Interviewer: The target is a STAS domain-containing protein from Actinomycetes: MPLFRHHRRRSGPVPSSGREVVRLRGDLDARTVGRTGRHLLRMIEKGPDVLEVDLTELRHLSPVGCAAFFTAVRAARVRGTRLIITHPSDQARTAMRQIGLTYALTRWETGTR

The starting nanobody, numbered sequentially along its chain, is: QVQLQESGGGLVQPGSSLRLSCAASGFAFHKYLMHWVRQAPGKGPEWVSIIFEDSSGTNYATSVKGRFSISRDNPSKTLYLQMNSLRPEDSAVYYCARDVSYDDSDDSGDDGFAYRGQGTQVTVSS

Folding the sequences together gives this model.
């Protein structure tokens, strides 16, 4: 899955709190997008090096629901957090493509592998 | 008081262009990501576009990518949507919407698109 790890802190070891995982469950759509976006922002405000958003248990992702990820993408860039989205279902991948989420992530990440 | 007011809609022919405006007041506009959302009669809301607070990033629904362009002018607290090559399926009421704050100091627990204006009608007819 995509990995955005081309920037490193200049000093100190990466503490165990340097990587945070948020597991999304249920549906991410117009009814839940605001709540989910706010949850991701609060996790990013903790200042992790990496925030992994795990979609393993997400049953449905609508195009409107994907807006929560754009909010997180911007906040992560401001804080220097690397945002990683993992385990999207085929349905979730389709929604993310419909709104160009992959393109948005690529535009402001160097993405070199 | 958070206020958003959309304008610039109208009745146009297919292939036409329109520029929508959204005047914002009552909040620190420059700190918020902004969206355009549209709603056609009998349908649920459809997300259209987003722009970062400093204009460094934008994104679009696949249905409008390449035809629509979002922009903002932070000094005048105005959000824009340039719509080119309009099609009948673009007919809808268009709303600008404020995202949640990425800065906790400005967020009082809002659920995403809670703040939007009254909308402006775009009708593409032939």
């Amino acid at each position: 899955m995509p990995l955005f790890r081309h920037h490193r802190r200049r000093s100190g070891p990466v503490p165990s709190s340097g990587r945070e995982v948020v597991r999304l469950r249920g549906d991410l759509d117009a009814r839940t997008v605001g709540r989910t976006g706010r949850h991701l922002l609060r996790m990013i405000e903790k200042g992790p090096d990496v925030l992994e958003v795990d979609l393993t248990e997400l049953r449905h992702l609508s195009p409107v629901g994907c807006a929560a990820f754009f909010t997180a993408v911007r906040a992560a860039r401001v804080r220097g957090t690397r945002l990683i989205i993992t385990h999207p279902s085929d349905q979730a991948r389709t929604a993310m493509r419909q709104i160009g989420l992959t393109y948005a992530l690529t535009r402001w990440e160097t993405g070199t592998r | 008081q958070v206020q958003l007011q959309e304008s610039g809609g109208g009745l146009v022919q297919p292939g036409s262009s329109l520029r929508l405006s959204c005047a914002a007041s009552g909040f620190a506009f420059h700190k918020y990501l902004m969206h355009w959302v549209r709603q056609a009669p009998g349908k649920g809301p459809e997300w259209v576009s987003i722009i970062f607070e400093d204009s460094s990033g934008t994104n679009y629904a696949t249905s409008v990518k390449g035809r629509f362009s979002i922009s903002r002018d932070n000094p005048s607290k105005t959000l824009y949507l340039q719509m080119n090559s309009l099609r009948p399926e673009d007919s809808a009421v268009y709303y600008c919407a404020r995202d949640v704050s990425y800065d906790d100091s400005d967020d009082s627990g809002d659920d995403g698109f809670a703040y939007r204006g009254q909308g402006t009608q775009v009708t593409v007819s032939s």

Designer: All structures and outcomes here are computed predictions, plausible but untested by experiment.

Interviewer: What does F52E do in the binder's CDR2, where phenylalanine rests against target R74?

Designer: It is expected to reduce affinity sharply. The model finds no reliable pose, but the result suggests that an opposite charge cannot substitute for a ring lying against arginine.

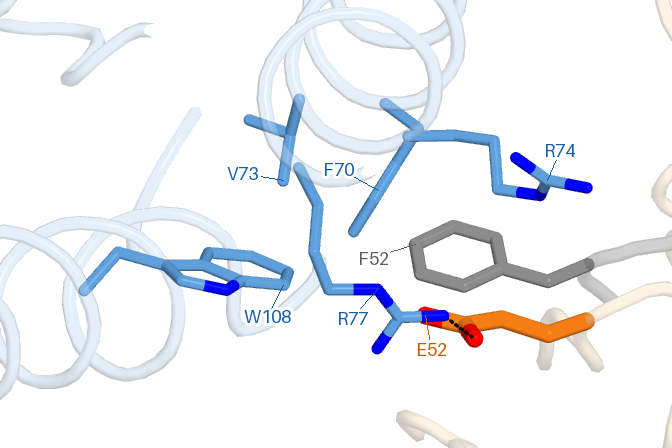
F52E near target F70 and R74, with the old side chain gray, the new one orange and target residues blue. Each close-up shows one of several predicted models, with close polar atoms joined by dashes; the text goes by what most predictions agree on, which may be fewer bonds.

Interviewer: In CDR3, Y102 contacts target L41 and A75, while D111 grazes target G34 and R35. What about Y102F with D111L?

Designer: That mutant is less likely to bind, by the model. Its placement is uncertain, and losing the hydroxyl cannot be separated from losing the charge.

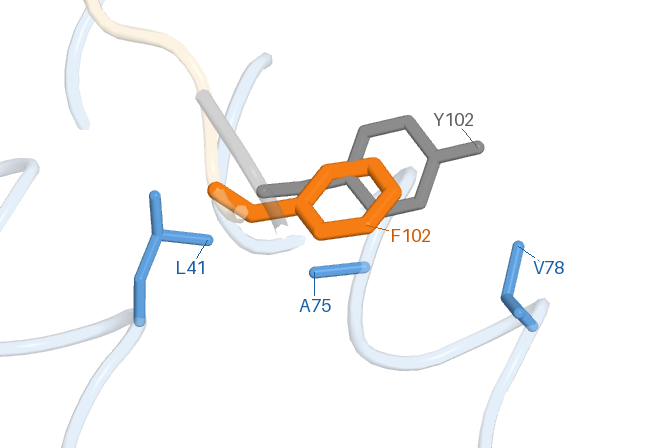
Y102F near target L41, A75 and V78.

Interviewer: And I50W with E53D in CDR2? I50 leans on target F70, and E53 forms a salt bridge with target R74.

Designer: The pair is expected to hurt badly. No convincing complex emerges. Tryptophan might crowd F70, though neither replacement is tested alone.

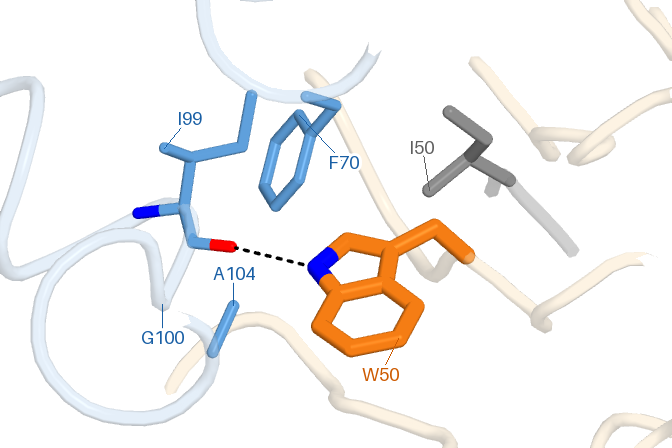
I50W near target F70, I99 and A104.

Interviewer: Suppose D111L comes with S55E, at a CDR2 position lacking any steady target contact?

Designer: Binding is far less likely, by the model. With no dependable pose, contacts cannot explain why.

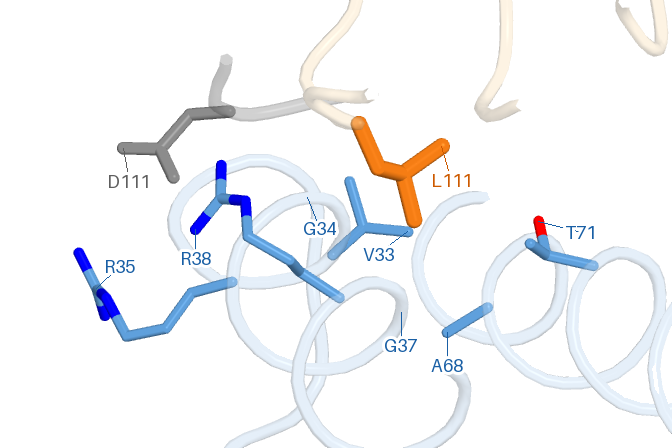
D111L laid onto the earlier design's pose, near target G34, R35 and R38.

Interviewer: What about T58Q in CDR2, where threonine just brushes target R107?

Designer: It is expected to enhance affinity, and this mutant becomes the incumbent. Q58 has no consistent target partner, and binder N59 loses its hydrogen bond to the target's I99 backbone, so the contacts leave the gain unexplained.

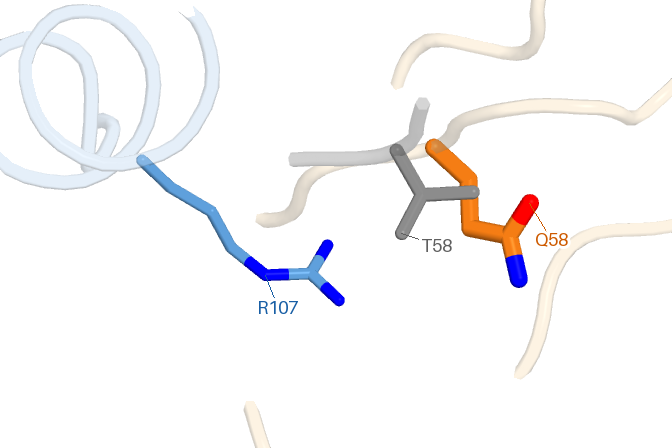
T58Q near target R107.

Interviewer: In CDR3, V100 sits against target G34, G37 and R38, while G112 skims target A30, R31, V33 and G34. What do V100P and G112F do?

Designer: Together they are expected to help greatly, and both carry forward. F112 nestles against target A30, V33, V64 and A67, making a backbone-to-backbone hydrogen bond with A30. P100 touches target G34, and its backbone bonds to R38.

Binder S101 gains contact with target G37 and T71, and N59 regains its lost bond, although binder L33, D99 and F113 each lose some packing. The aromatic ring probably covers a hydrophobic patch while proline steadies the loop, but neither can take sole credit.

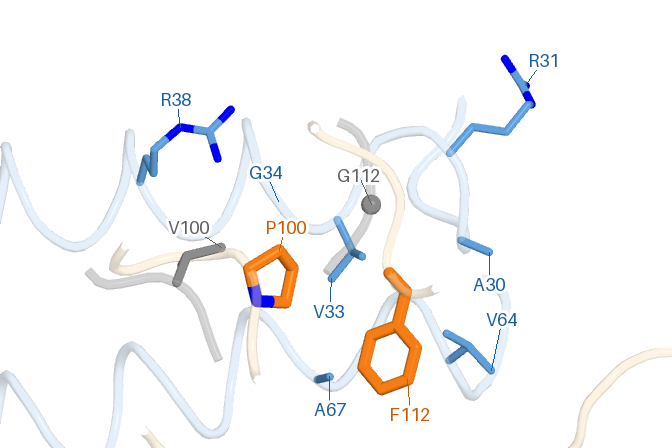
G112F and V100P near target A30, V33, G34, R38, V64 and A67.

Interviewer: With S101 on target G37 and T71, what about S101Q plus D110Q? D110, also in CDR3, now forms salt bridges with target R35 and R38 and a backbone bond with G34.

Designer: This is expected to reduce affinity greatly. Q101 keeps serine's partners, but Q110 loses those interactions and only grazes target A30 and R31. Lost charge pairing is a plausible cause, though added bulk at 101 may contribute.

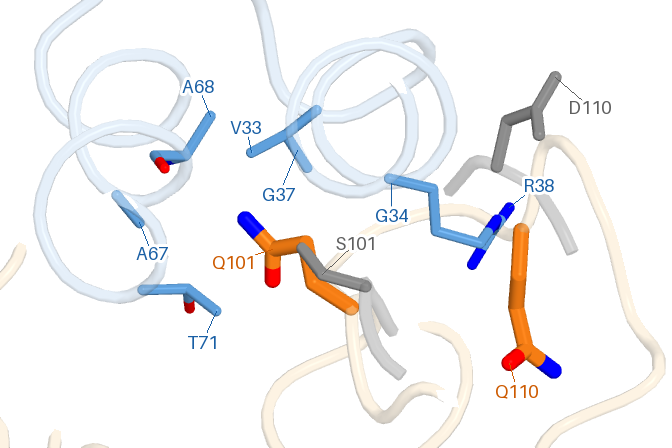
S101Q and D110Q near target G34, G37, R38 and T71.

Interviewer: How about P100I with S101G, replacing the proline on target G34 and R38 and the neighboring serine?

Designer: By the model, that mutant is much less likely to bind. I100 contacts target G37, R38 and T71 without the backbone bond, G101 hardly reaches target R38 and L41, and binder F112 stops packing against target A30. The loop may sit less snugly.

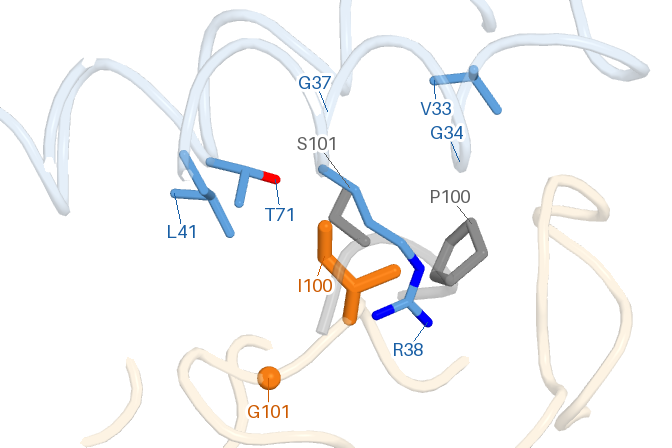
P100I and S101G near target G37, R38, L41 and T71.

Interviewer: And S101E with Y102F? Serine touches target G37 and T71, and tyrosine now touches target L41 and T71.

Designer: They are expected to hurt severely, and the model cannot place the binder reliably. Glutamate may be too large there, but the missing tyrosine hydroxyl could also matter.

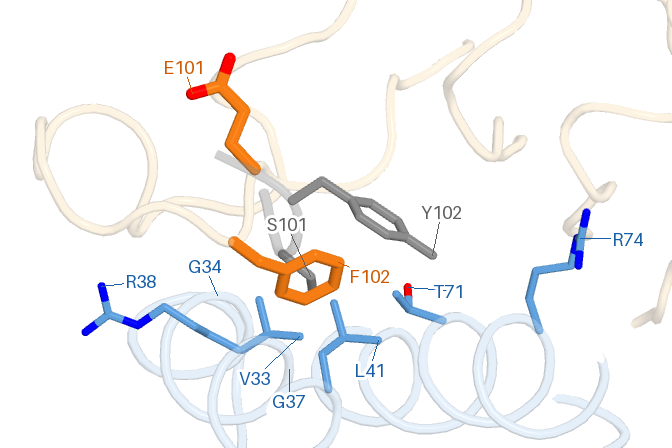
S101E and Y102F near target G37, L41 and T71.

Interviewer: What if that serine alone changes, as S101K?

Designer: Lysine is expected to reduce affinity steeply. It only brushes target T71, while binder P100 loses its bond to target R38 and F112 leaves target A67. Position 101 seems to suit a small side chain that still offers some packing, consistent with the glutamine, glutamate and glycine mutants.

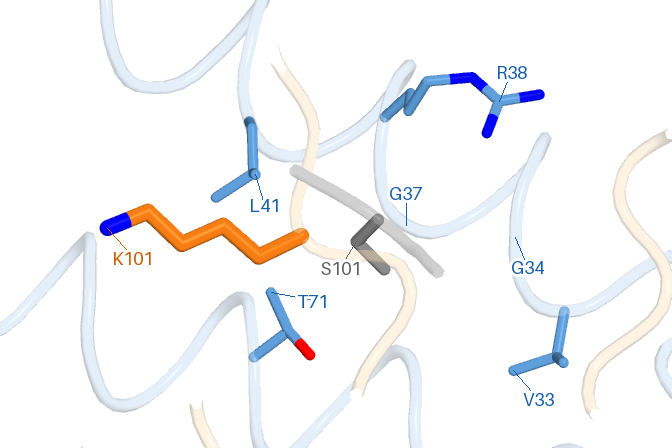
S101K near target G37, R38 and T71.

Interviewer: In CDR2, D54 makes a salt bridge with target R74. What does D54P do?

Designer: It is expected to hurt. Proline holds no steady target contact, so the missing charge pair probably accounts for the loss.

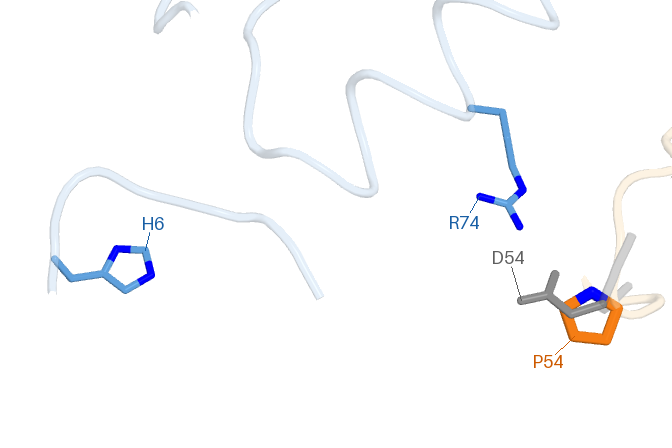
D54P near target H6 and R74.

Interviewer: What about D99R with Y102F in CDR3? D99 hydrogen-bonds to target T71, and Y102 lies against target L41 and T71.

Designer: The model makes this mutant far less likely to bind, and its pose changes. R99 still bonds to T71 and touches target F70, while F102 meets target V33, G34, G37, A68 and T71. A long, positive side chain may suit this arginine-rich surface poorly, though either replacement could drive the shift.

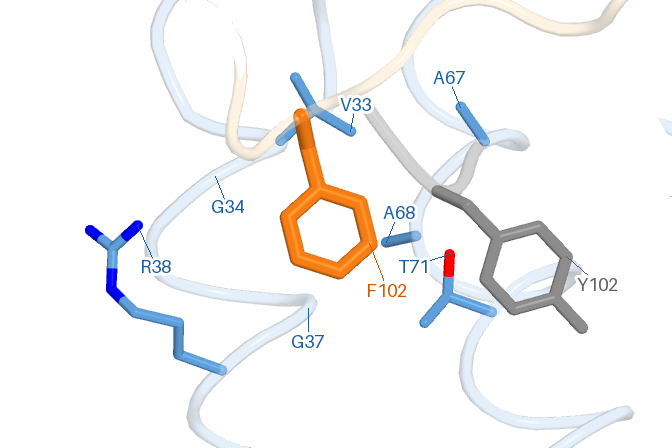
Y102F, with the old binder laid onto the new pose, near target V33, G34, G37, A68 and T71.

Interviewer: H35 in CDR1 has only glancing contact with target A67. How does H35E fare?

Designer: It is expected to hurt a great deal, leaving no trustworthy pose. So faint a contact explains little, but burying a charge may be costly.

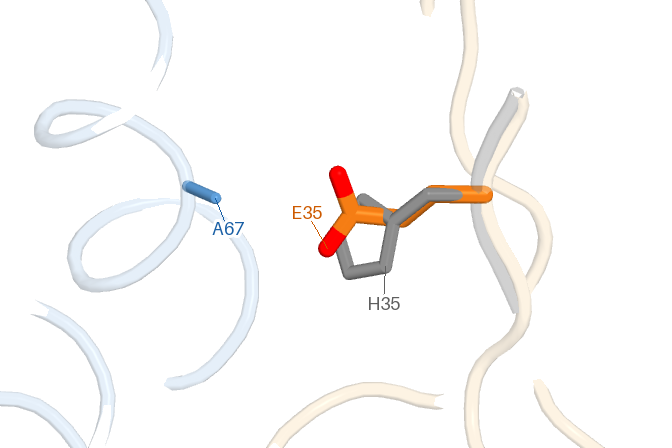
H35E laid onto the earlier design's pose, near target A67.

Interviewer: What about E53D with N59Y in CDR2? E53 pairs with target R74, while N59 touches target F70 and bonds to the backbone of target I99 and G100.

Designer: This mutant is more likely to bind, by the model, and becomes the incumbent. D53 retains the salt bridge. Y59 gives up the backbone bonds but lies against target F70 and A104 and hydrogen-bonds to R77, while binder L33 regains target R74. Tyrosine's ring and hydroxyl plausibly suit this mixed surface, although its contribution is not isolated.

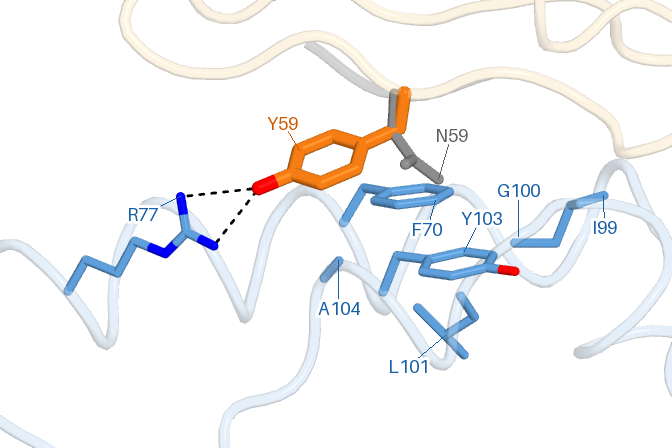
N59Y near target F70, R77 and A104.

Interviewer: And G109N in CDR3, where the glycine backbone bonds to target R38?

Designer: Predicted affinity is essentially unchanged, so the incumbent stays. N109 merely skims R38, while binder F52 gains contact with target V73, perhaps offsetting the lost bond.

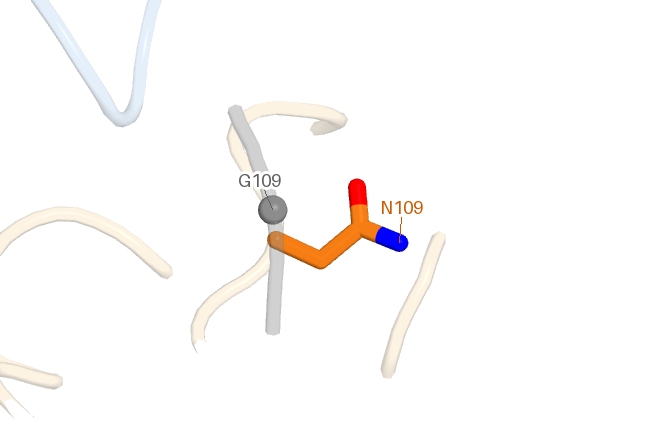
G109N, with no target residue close enough to be drawn.

Interviewer: What happens with D53I, replacing a CDR2 salt-bridge partner of target R74?

Designer: It is expected to reduce affinity drastically. Isoleucine scarcely contacts R74, and binder D54 loses its bridge too. The two acids probably hold that arginine together.

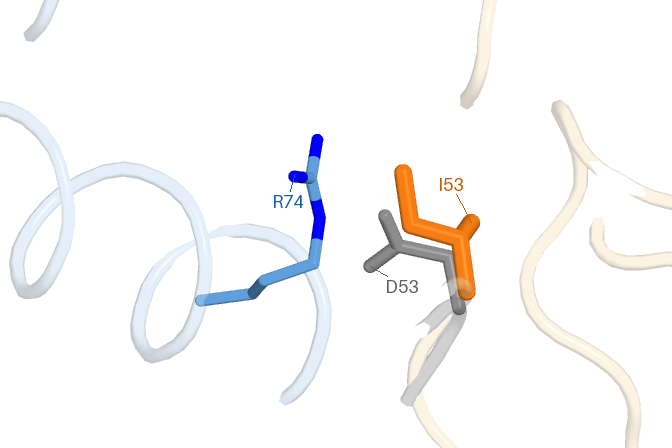
D53I near target R74.

Interviewer: How about Y59M with D103L? Y59 engages target F70, A104 and R77, while D103 in CDR3 grazes target R38.

Designer: The combination is expected to hurt. M59 keeps only F70, while L103 meets target R5, R38 and L41. Binder K31, L33 and F52 also gain target P2, L3 and R77, respectively. The added packing apparently cannot repay the loss of tyrosine's interactions, aspartate's charge, or both.

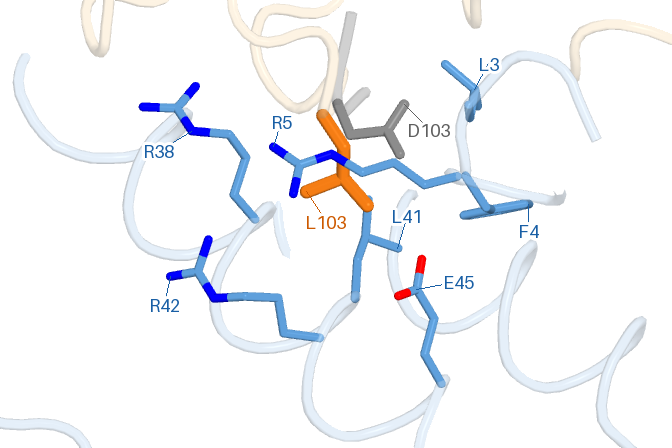
D103L near target R5, R38 and L41.

Interviewer: Which design comes out best overall?

Designer: The one carrying E53D, T58Q, N59Y, V100P and G112F, which the model finds far more likely to bind than the start, with a confidently predicted interface: QVQLQESGGGLVQPGSSLRLSCAASGFAFHKYLMHWVRQAPGKGPEWVSIIFDDSSGQYYATSVKGRFSISRDNPSKTLYLQMNSLRPEDSAVYYCARDPSYDDSDDSGDDFFAYRGQGTQVTVSS

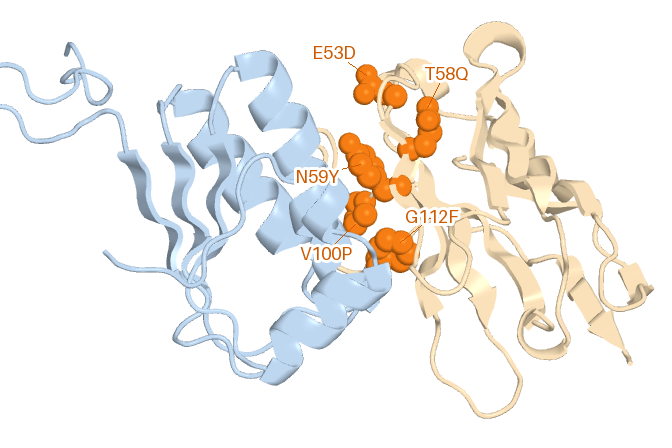
The final complex, with the target pale blue, the binder pale orange and side chains differing from the start as orange spheres.

Interviewer: What does this target want from a binder?

Designer: The predictions favor acids facing its arginines: binder D53 and D54 at target R74, with the binder's F52 ring alongside, and binder D110 at target R35 and R38.

They also favor covering its hydrophobic patches. Binder W47, I50 and Y59 gather around target F70, with the tyrosine also bonding to R77, while binder F112 covers target A30, V33, V64 and A67. Against target G34, G37 and T71, the preferred CDR3 residues are compact: D99, P100 and S101.

The predictions argue against removing those acids, putting glutamate at binder 35 or 52, or lengthening the side chain at 101. Tryptophan at 50, phenylalanine at 102 and leucine at 111 also look unfavorable, though that evidence comes only from paired replacements.